# Tuning a helical minibinder against UPF0310 protein NONO_c14720

The starting design was a 66-residue minibinder with four helices, modelled against UPF0310 protein NONO_c14720 from Actinomycetes. Its tyrosine-rich first helix lay across the target and supplied most of the interface, with the other helices adding contacts nearby. Nothing here was measured: the structures and the effects on binding all came from computational prediction.

Target sequence: MTRYWLAVVSRDHVRRAVALGIVQANHGKRAPMERLRPGDGLVFYSPRTGMREGDPVKSFTGLGTVDDRPVWQAEEQDGCFRPWRRAVGYRREAHDIPIETLRRELELTAVPNWGVVLRRGLVELSAHDFAVISRTMLGTAAAR

Starting binder: GYDYYYDYYTFEDMKEFIPPEVMKLLKKLKRKAGIPVDDSKESWKALFKYMDENRDEVDAEFEKLQ

A model of the two together, with the target as the first chain:
């Protein structure tokens, strides 16, 4: 059964993840990567440009599909950082969409505590919400 | 870990989306958990740790606001 996920990540980190074709949790944790399965849908929400700082973004900023490759542990900074990663096939044509523009359409934002739910960092989305977000990010704005 | 969701999504980011009745419940949870009810980063971090450790209880409390 295909699952859909929202990951809360700064936009700078999303841009880096898209460039590398990967996803990883903050501090390189393994458990969040093991919850993702091949074929799962993945969307990022970015509160701001940077981690704890930077400018507000408040937008969906990345969209992709979890690849068949199993989770692996990478090595960076001469072995000082060993993040767990999954490969992701990103939709590079997707554009950022402010969450406020979809607030009335999402089940996620229909409950009063949704702002608190985002604290979880990796949240399962309904198929409905993923379809609304992905359609909007891939929208036909270029189709006029 | 606790740092991955706190670092990306601050209290200030969250506060913008929280109605008063949710804020009241968050303060109630702090009191129940013995966490000082203030706006310090330490207080909010402690609350979110408590909520992660007691997810079923916390989810039930939020459903009562529906």
């Amino acid at each position: 059964m295909t699952r859909y996920w929202l990951a809360v990540v700064s936009r700078d980190h999303v841009r880096r993840a898209v460039a590398l074709g990967i996803v990883q949790a903050n501090h390189g944790k393994r458990a969040p990567m093991e919850r993702l399965r091949p074929g799962d849908g993945l969307v990022f929400y970015s509160p701001r440009t940077g981690m704890r700082e930077g400018d507000p973004v408040k937008s969906f900023t990345g969209l992709g599909t979890v690849d068949d490759r199993p989770v692996w542990q990478a090595e960076e900074q001469d072995g000082c950082f060993r993040p767990w990663r999954r490969a992701v096939g990103y939709r590079r044509e997707a554009h950022d969409i402010p969450i406020e523009t979809l607030r009335r359409e999402l089940e996620l934002t229909a409950v009063p505590n949704w702002g608190v739910v985002l604290r979880r960092g990796l949240v399962e989305l309904s198929a409905h919400d993923f379809a609304v977000i992905s359609r909007t990010m891939l929208g036909t704005a270029a189709a006029r | 870990g606790y740092d991955y969701y706190y670092d990306y999504y601050t209290f200030e980011d969250m506060k913008e989306f929280i109605p008063p009745e949710v804020m009241k419940l968050l303060k109630k949870l702090k009191r129940k958990a013995g966490i000082p009810v203030d706006d310090s980063k330490e207080s909010w971090k402690a609350l979110f740790k408590y909520m992660d450790e007691n997810r079923d209880e916390v989810d039930a409390e939020f459903e009562k606001l529906q």

On helix 1, binder Y8 and Y9 sat against target V8 and its surroundings, while binder D7, D13 and E16 formed salt bridges with target R52, R48 and K58, respectively. Binder M14 rested on target V116 and R119, and binder F17 on target W114. Each design below was built from the best one so far, the incumbent, and compared with it.

## The face around target V116 and R119

For predicted binding to the target, L26V was very harmful, and the starting design remained the incumbent. Binder L26, in helix 2, had only grazed target V116, yet with valine there the binder could not be placed reliably. So slight a contact hardly explains the loss. Valine is shorter, β-branched and less comfortable in a helix, so it may have disturbed the binder's own packing.

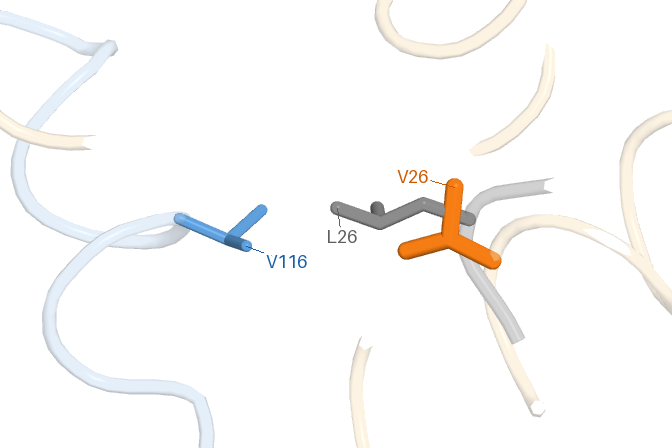
L26V beside target V116, with the old side chain in gray, the new one in orange and the target in blue. These views use one predicted model apiece and draw its polar contacts as dashes; the text counts only contacts that most of the models share.

Predicted affinity for the F17Y/R55P design went up, and it became the incumbent. At the end of helix 1, binder Y17 kept the phenylalanine's contact with target W114 and also reached target K58. In helix 4, binder R55 had been close to the like charge of target R120, whereas proline made no lasting target contact. Binder M51 also gained a contact with target R119. Either broader aromatic packing or reduced repulsion could have helped, but the mutations came together, so neither can take the credit.

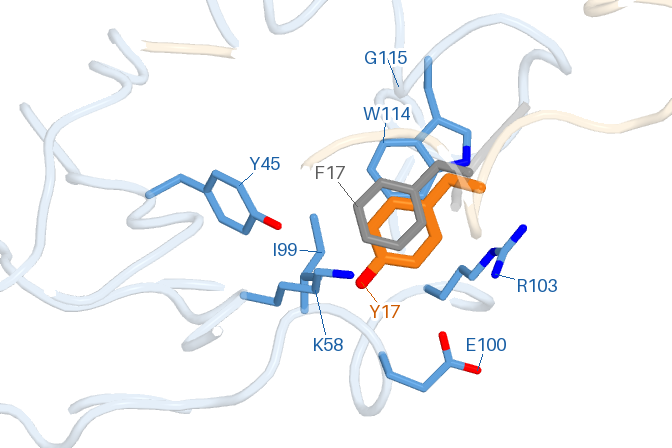
F17Y among target residues including K58, R103 and W114.

E21M/M51L rendered the binder far less potent in the prediction and was discarded. Binder position 21, in helix 2, only brushed target P112 with either side chain. In helix 3, binder M51 had touched target V116 and R119, and leucine kept only R119. The pose shifted, bringing binder M14 to target W114 and binder D52 into a salt bridge with target R120. Meanwhile, binder Y8 lost a backbone hydrogen bond to target R48, and binder Y9 lost its hold on target G115 and L118. Branched leucine may have fitted less well than flexible methionine, though it was not tested alone.

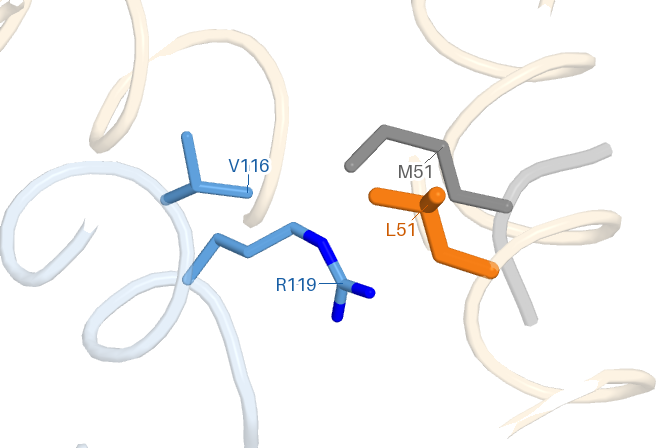
Binder mutation M51L beside target V116 and R119.

D7A/T10I/P55R left the design a stronger predicted binder, and all three mutations were carried forward. In helix 1, binder D7 and T10 had by then only skimmed target M51 and R48, respectively. The binder now settled into a different pose, with A7 against target R119 and I10 against target V8 and R119. Nonpolar side chains plausibly suited that valine and the aliphatic stem of the arginine. The restored binder R55 again sat near target R120, so that pairing of like charges was evidently tolerable.

In the new pose, binder Y5 and Y9 engaged target R52, and binder M14 reached target Y45. The contacts of binder Y8 and Y9 that the previous design had lost disappeared here too, which suggests they were dispensable when other packing replaced them.

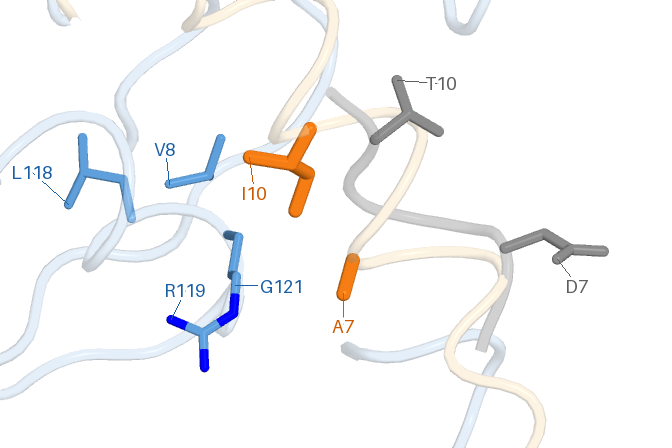
T10I and D7A near target V8, L118, R119 and G121, with the old binder laid onto the new pose.

## Binder position 17 and target W114

On the matter of Y17H, modelled binding suffered badly, and the tyrosine stayed. In the incumbent, binder Y17 lay against target R103 and W114; with histidine, no dependable arrangement of the complex emerged. Because this was a single mutation, it pointed directly to position 17. The smaller, more polar imidazole probably could not cover the tryptophan and the arginine stem as a six-membered ring did.

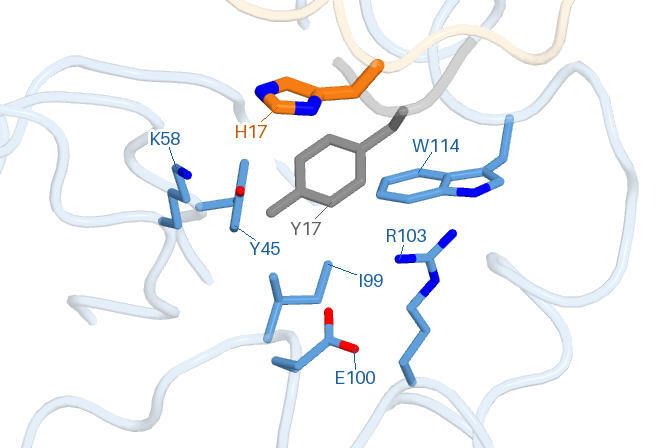
Y17H laid onto the earlier pose, near target Y45, R103 and W114.

Next came Y5R/Y17H/D52T, for which computed binding worsened sharply, and none of the three was kept. Besides changing the ring beside target W114, this design replaced binder Y5, which had hydrogen-bonded to target R52, and binder D52, which had a salt bridge from helix 3 to target R119. The resulting complex was too uncertain to read contacts from. Y17H had been damaging enough alone, so all that can be said of its companions is that they did not rescue it.

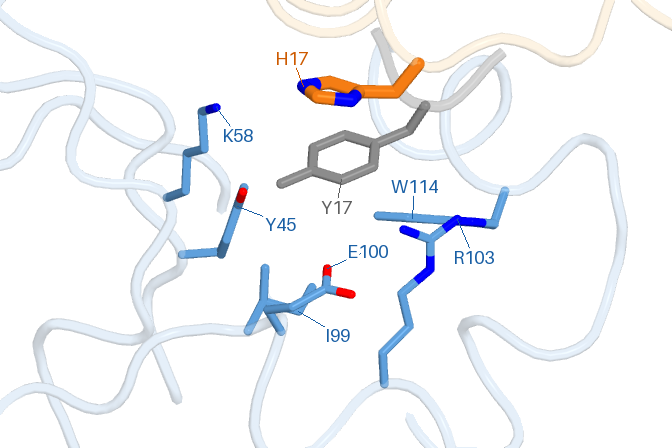
Y17H from the triple mutant, overlaid on the earlier pose beside target K58, R103 and W114.

For binding to the target, Y17E/I18W was predicted to be severely detrimental, and the incumbent stood. Binder I18, in the loop after helix 1, had nestled against target G115 and V116, next to the contact between binder Y17 and target W114. The mutant found no convincing position on the target. Glutamate removed an aromatic surface and tryptophan may have crowded a close fit, and either could have been responsible.

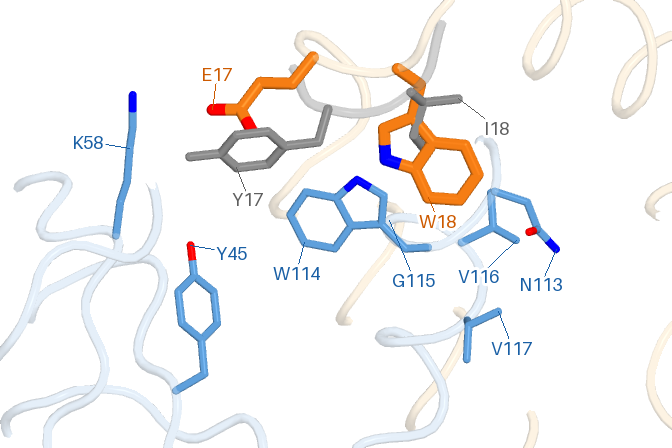
Y17E and I18W superimposed on the earlier pose, near target W114, G115 and V116.

## Helix 1 and the target's P47 to K58 stretch

Predicted affinity for the Y9P/V22I design dropped steeply, so it was set aside. Binder Y9 had leaned on target R52, and binder V22, in helix 2, on target P112 and N113. Afterwards the binding mode was unresolved. Proline inside helix 1 is the natural suspect, since it lacks the amide hydrogen that helical bonding requires, but the extra bulk of isoleucine cannot be excluded.

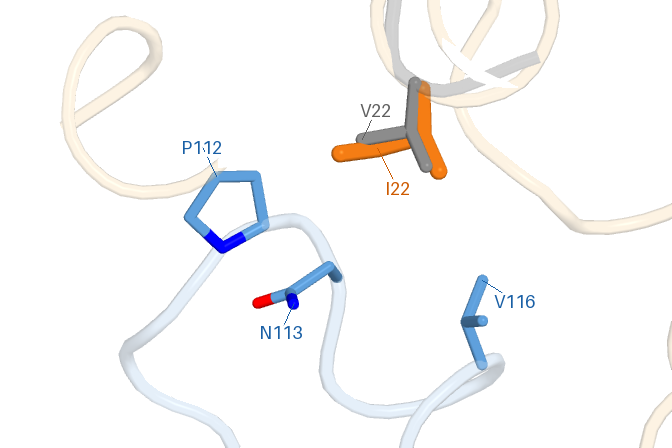
V22I placed on the earlier pose, beside target P112, N113 and V116.

Y5E rendered the binder more potent in the model, giving a new incumbent. Binder Y5 had hydrogen-bonded to target R52, while the glutamate had no persistent partner on the target. Binder Y9, a helical turn away, gained a contact with target M51. The benefit may therefore have been indirect: removing a bulky ring could have let Y9 settle, and a negative charge could have suited both the start of a helix and this basic target surface.

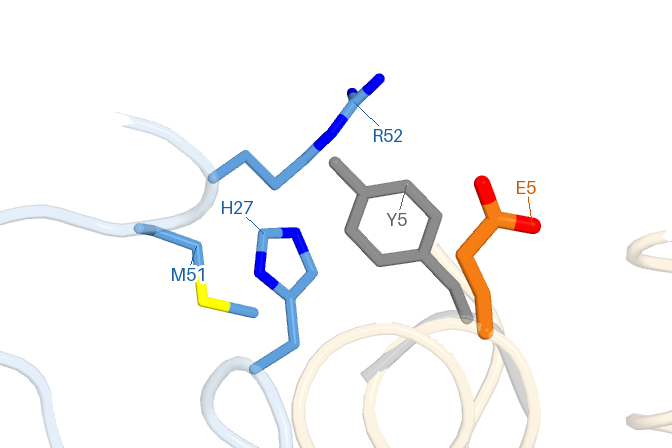
Y5E with target H27, M51 and R52.

Y9F/E16K left the design a much weaker predicted binder and was not retained. Binder F9 still touched target R52 but lacked the tyrosine's hydrogen bond to it and the contact with target M51. At binder position 16, a salt bridge to target K58 became two neighbouring positive charges. Both changes probably cost something, and new contacts from binder I10 to target L118 and from binder D13 to target R48 did not compensate.

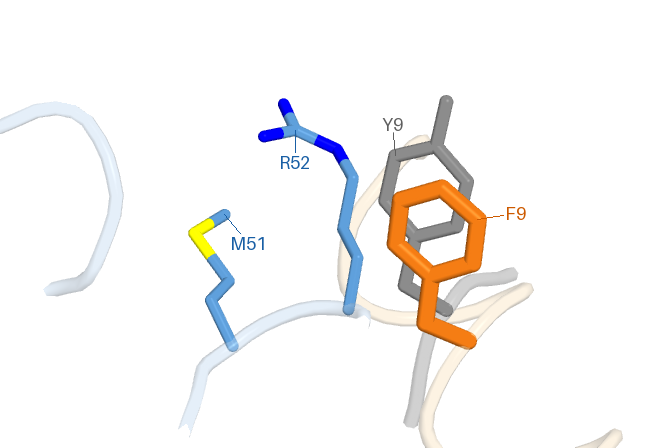
Y9F next to target M51 and R52.

With D3N/I10M, expected binding suffered heavily, and both mutations were dropped. Binder D3 had been at the fringe of the interface near target N26 and K29, whereas binder I10 was seated against target V8 and R119. The model gave the mutant no trustworthy placement. The longer, more flexible methionine may have fitted that site poorly, although losing a negative charge at the start of the helix could also have mattered.

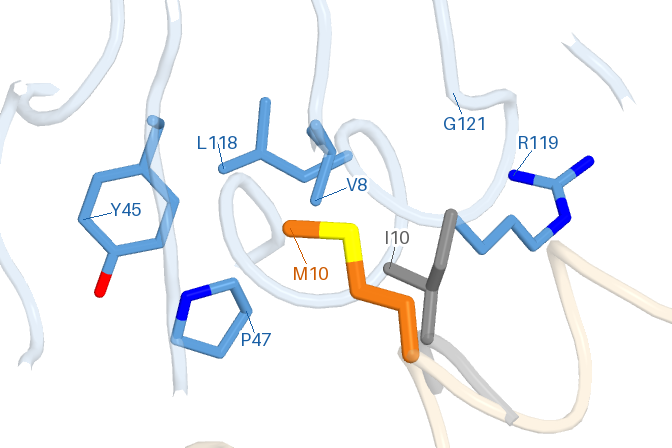
I10M overlaid on the earlier pose, among target V8, Y45, P47, L118 and R119.

In the case of D13E, predicted binding held about level, and the incumbent kept its aspartate. Both acids at this binder position rested against target P47 and R48, and binder I10 picked up a contact with target L118. The site apparently had room for an extra methylene but little use for it.

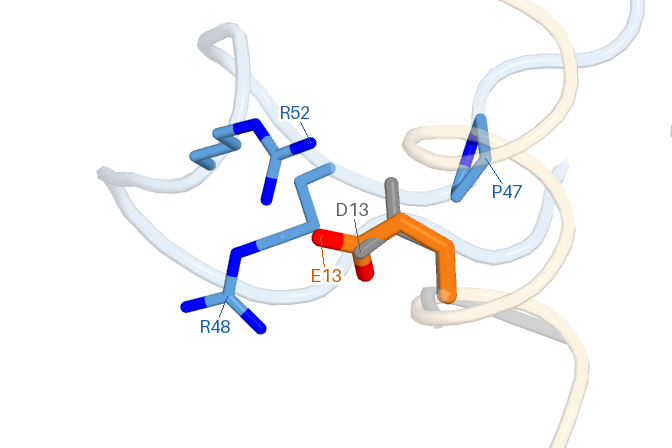
D13E alongside target P47, R48 and R52.

For modelled binding, F11H/E16Y/R55E was very damaging, so the incumbent was unchanged. Binder F11 had made glancing contact with target R119, which histidine did not maintain. Binder Y16 scarcely reached target K58, where glutamate had formed a salt bridge. Binder E55 did turn the like-charge pairing with target R120 into a salt bridge, but any benefit was outweighed, perhaps by the loss at K58 or by poorer packing within the binder around position 11.

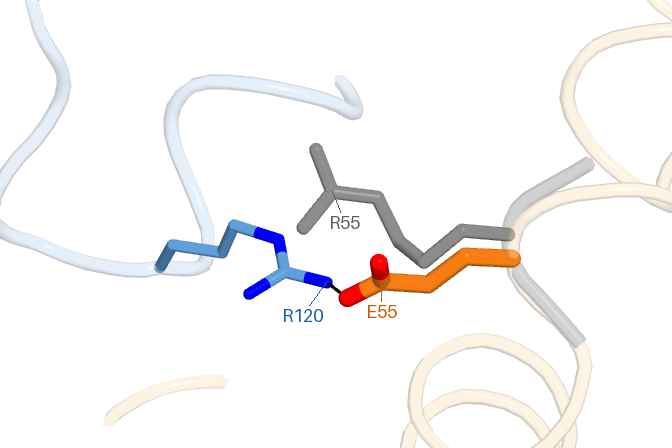
R55E and target R120.

## Aromatic side chains around target P112 to W114

Predicted affinity for the Y17W design stayed about the same, and the mutation was not adopted. Binder W17 preserved the contacts with target R103 and W114 and extended to target I99. Binder Y2 also met target R120 and hydrogen-bonded to its backbone. The site thus seemed to accept a larger ring, though the added contacts brought no clear advantage.

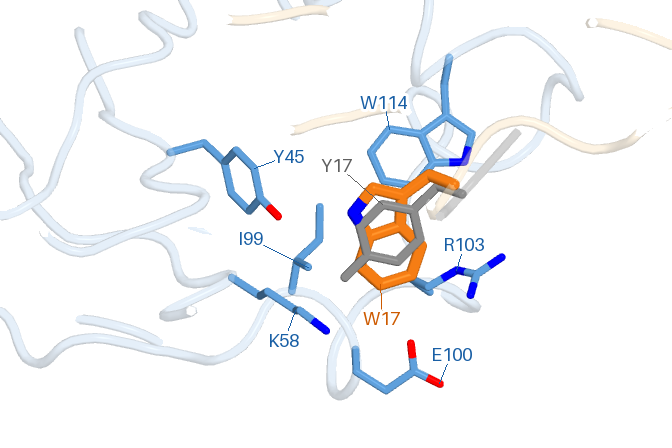
Y17W among target residues including I99, R103 and W114.

Y6N/Y17F rendered the binder neither clearly more nor less potent in the prediction, and both tyrosines stayed. Binder Y6 had hydrogen-bonded to the backbone of target V8 and lain against target M51, which asparagine only brushed. Binder F17 held on to target W114 but not R103. Unless the two mutations offset each other, neither the Y6 contacts nor the Y17 hydroxyl was essential.

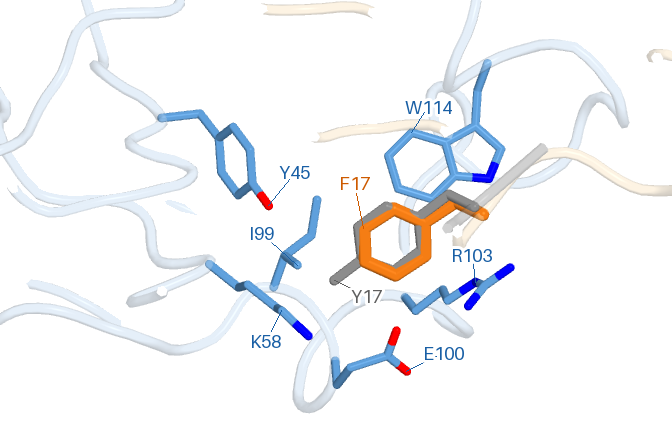
Y17F near target Y45, K58, R103 and W114.

F62Y left the design a far weaker predicted binder and was rejected. In helix 4, binder F62 had rested on target N113. Tyrosine touched target P112 as well, but the pose moved and binder Y9 lost its contact with target M51. The added hydroxyl may have been hard to accommodate without displacing the whole binder; the local contacts alone do not account for so large a loss.

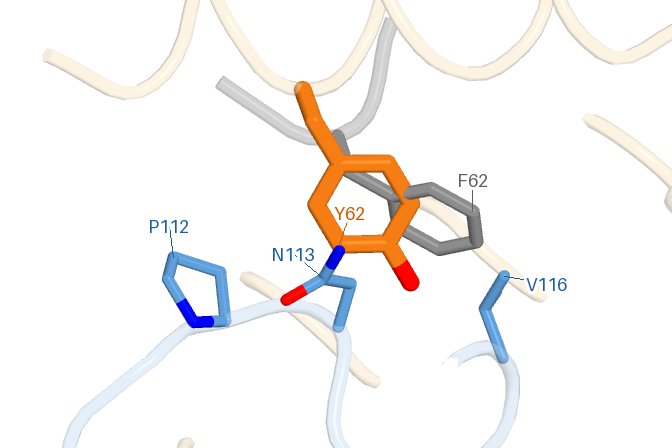
F62Y beside target P112, N113 and V116.

## The interface as a whole

The best design overall carried Y5E/D7A/T10I/F17Y, with binder position 55 back at its original arginine. Its predicted binding was far better than that of the starting design, and its interface was modelled with confidence.

Final binder: GYDYEYAYYIFEDMKEYIPPEVMKLLKKLKRKAGIPVDDSKESWKALFKYMDENRDEVDAEFEKLQ

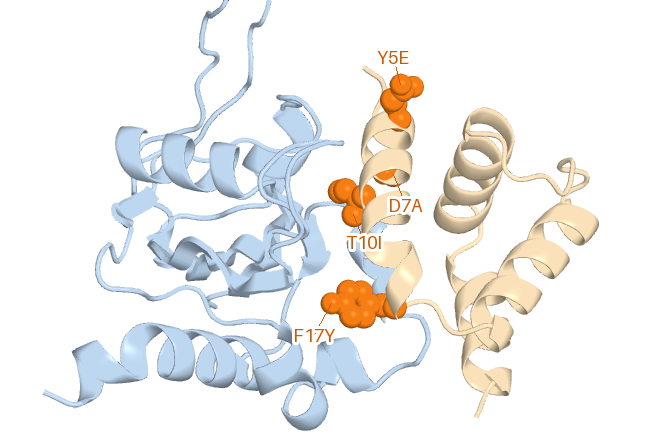
The final complex, with the target in pale blue, the binder in pale orange and the side chains that differ from the start as orange spheres.

The predictions favored a nonpolar face along helix 1 and the following loop: binder A7 and I10 at the patch formed by target V8 and R119, binder M14 against target Y45, W114, G115 and L118, and binder I18 against target G115 and V116. The clearest preference was for a sizeable, mostly nonpolar ring at binder position 17 beside target W114, where tyrosine, tryptophan and apparently phenylalanine served but histidine did not. Single mutations also favored glutamate over tyrosine at binder position 5, leucine over valine at 26 and phenylalanine over tyrosine at 62, while either acid suited position 13.

Around that face, the favored design paired binder Y9 with target M51 and R52, binder E16 with target K58, and binder D52 with target R119, although these positions were only changed in combination with others. On the same tentative footing, the predictions argued against proline within helix 1, methionine at binder position 10, a positive charge facing target K58 and a bulky ring at binder position 18.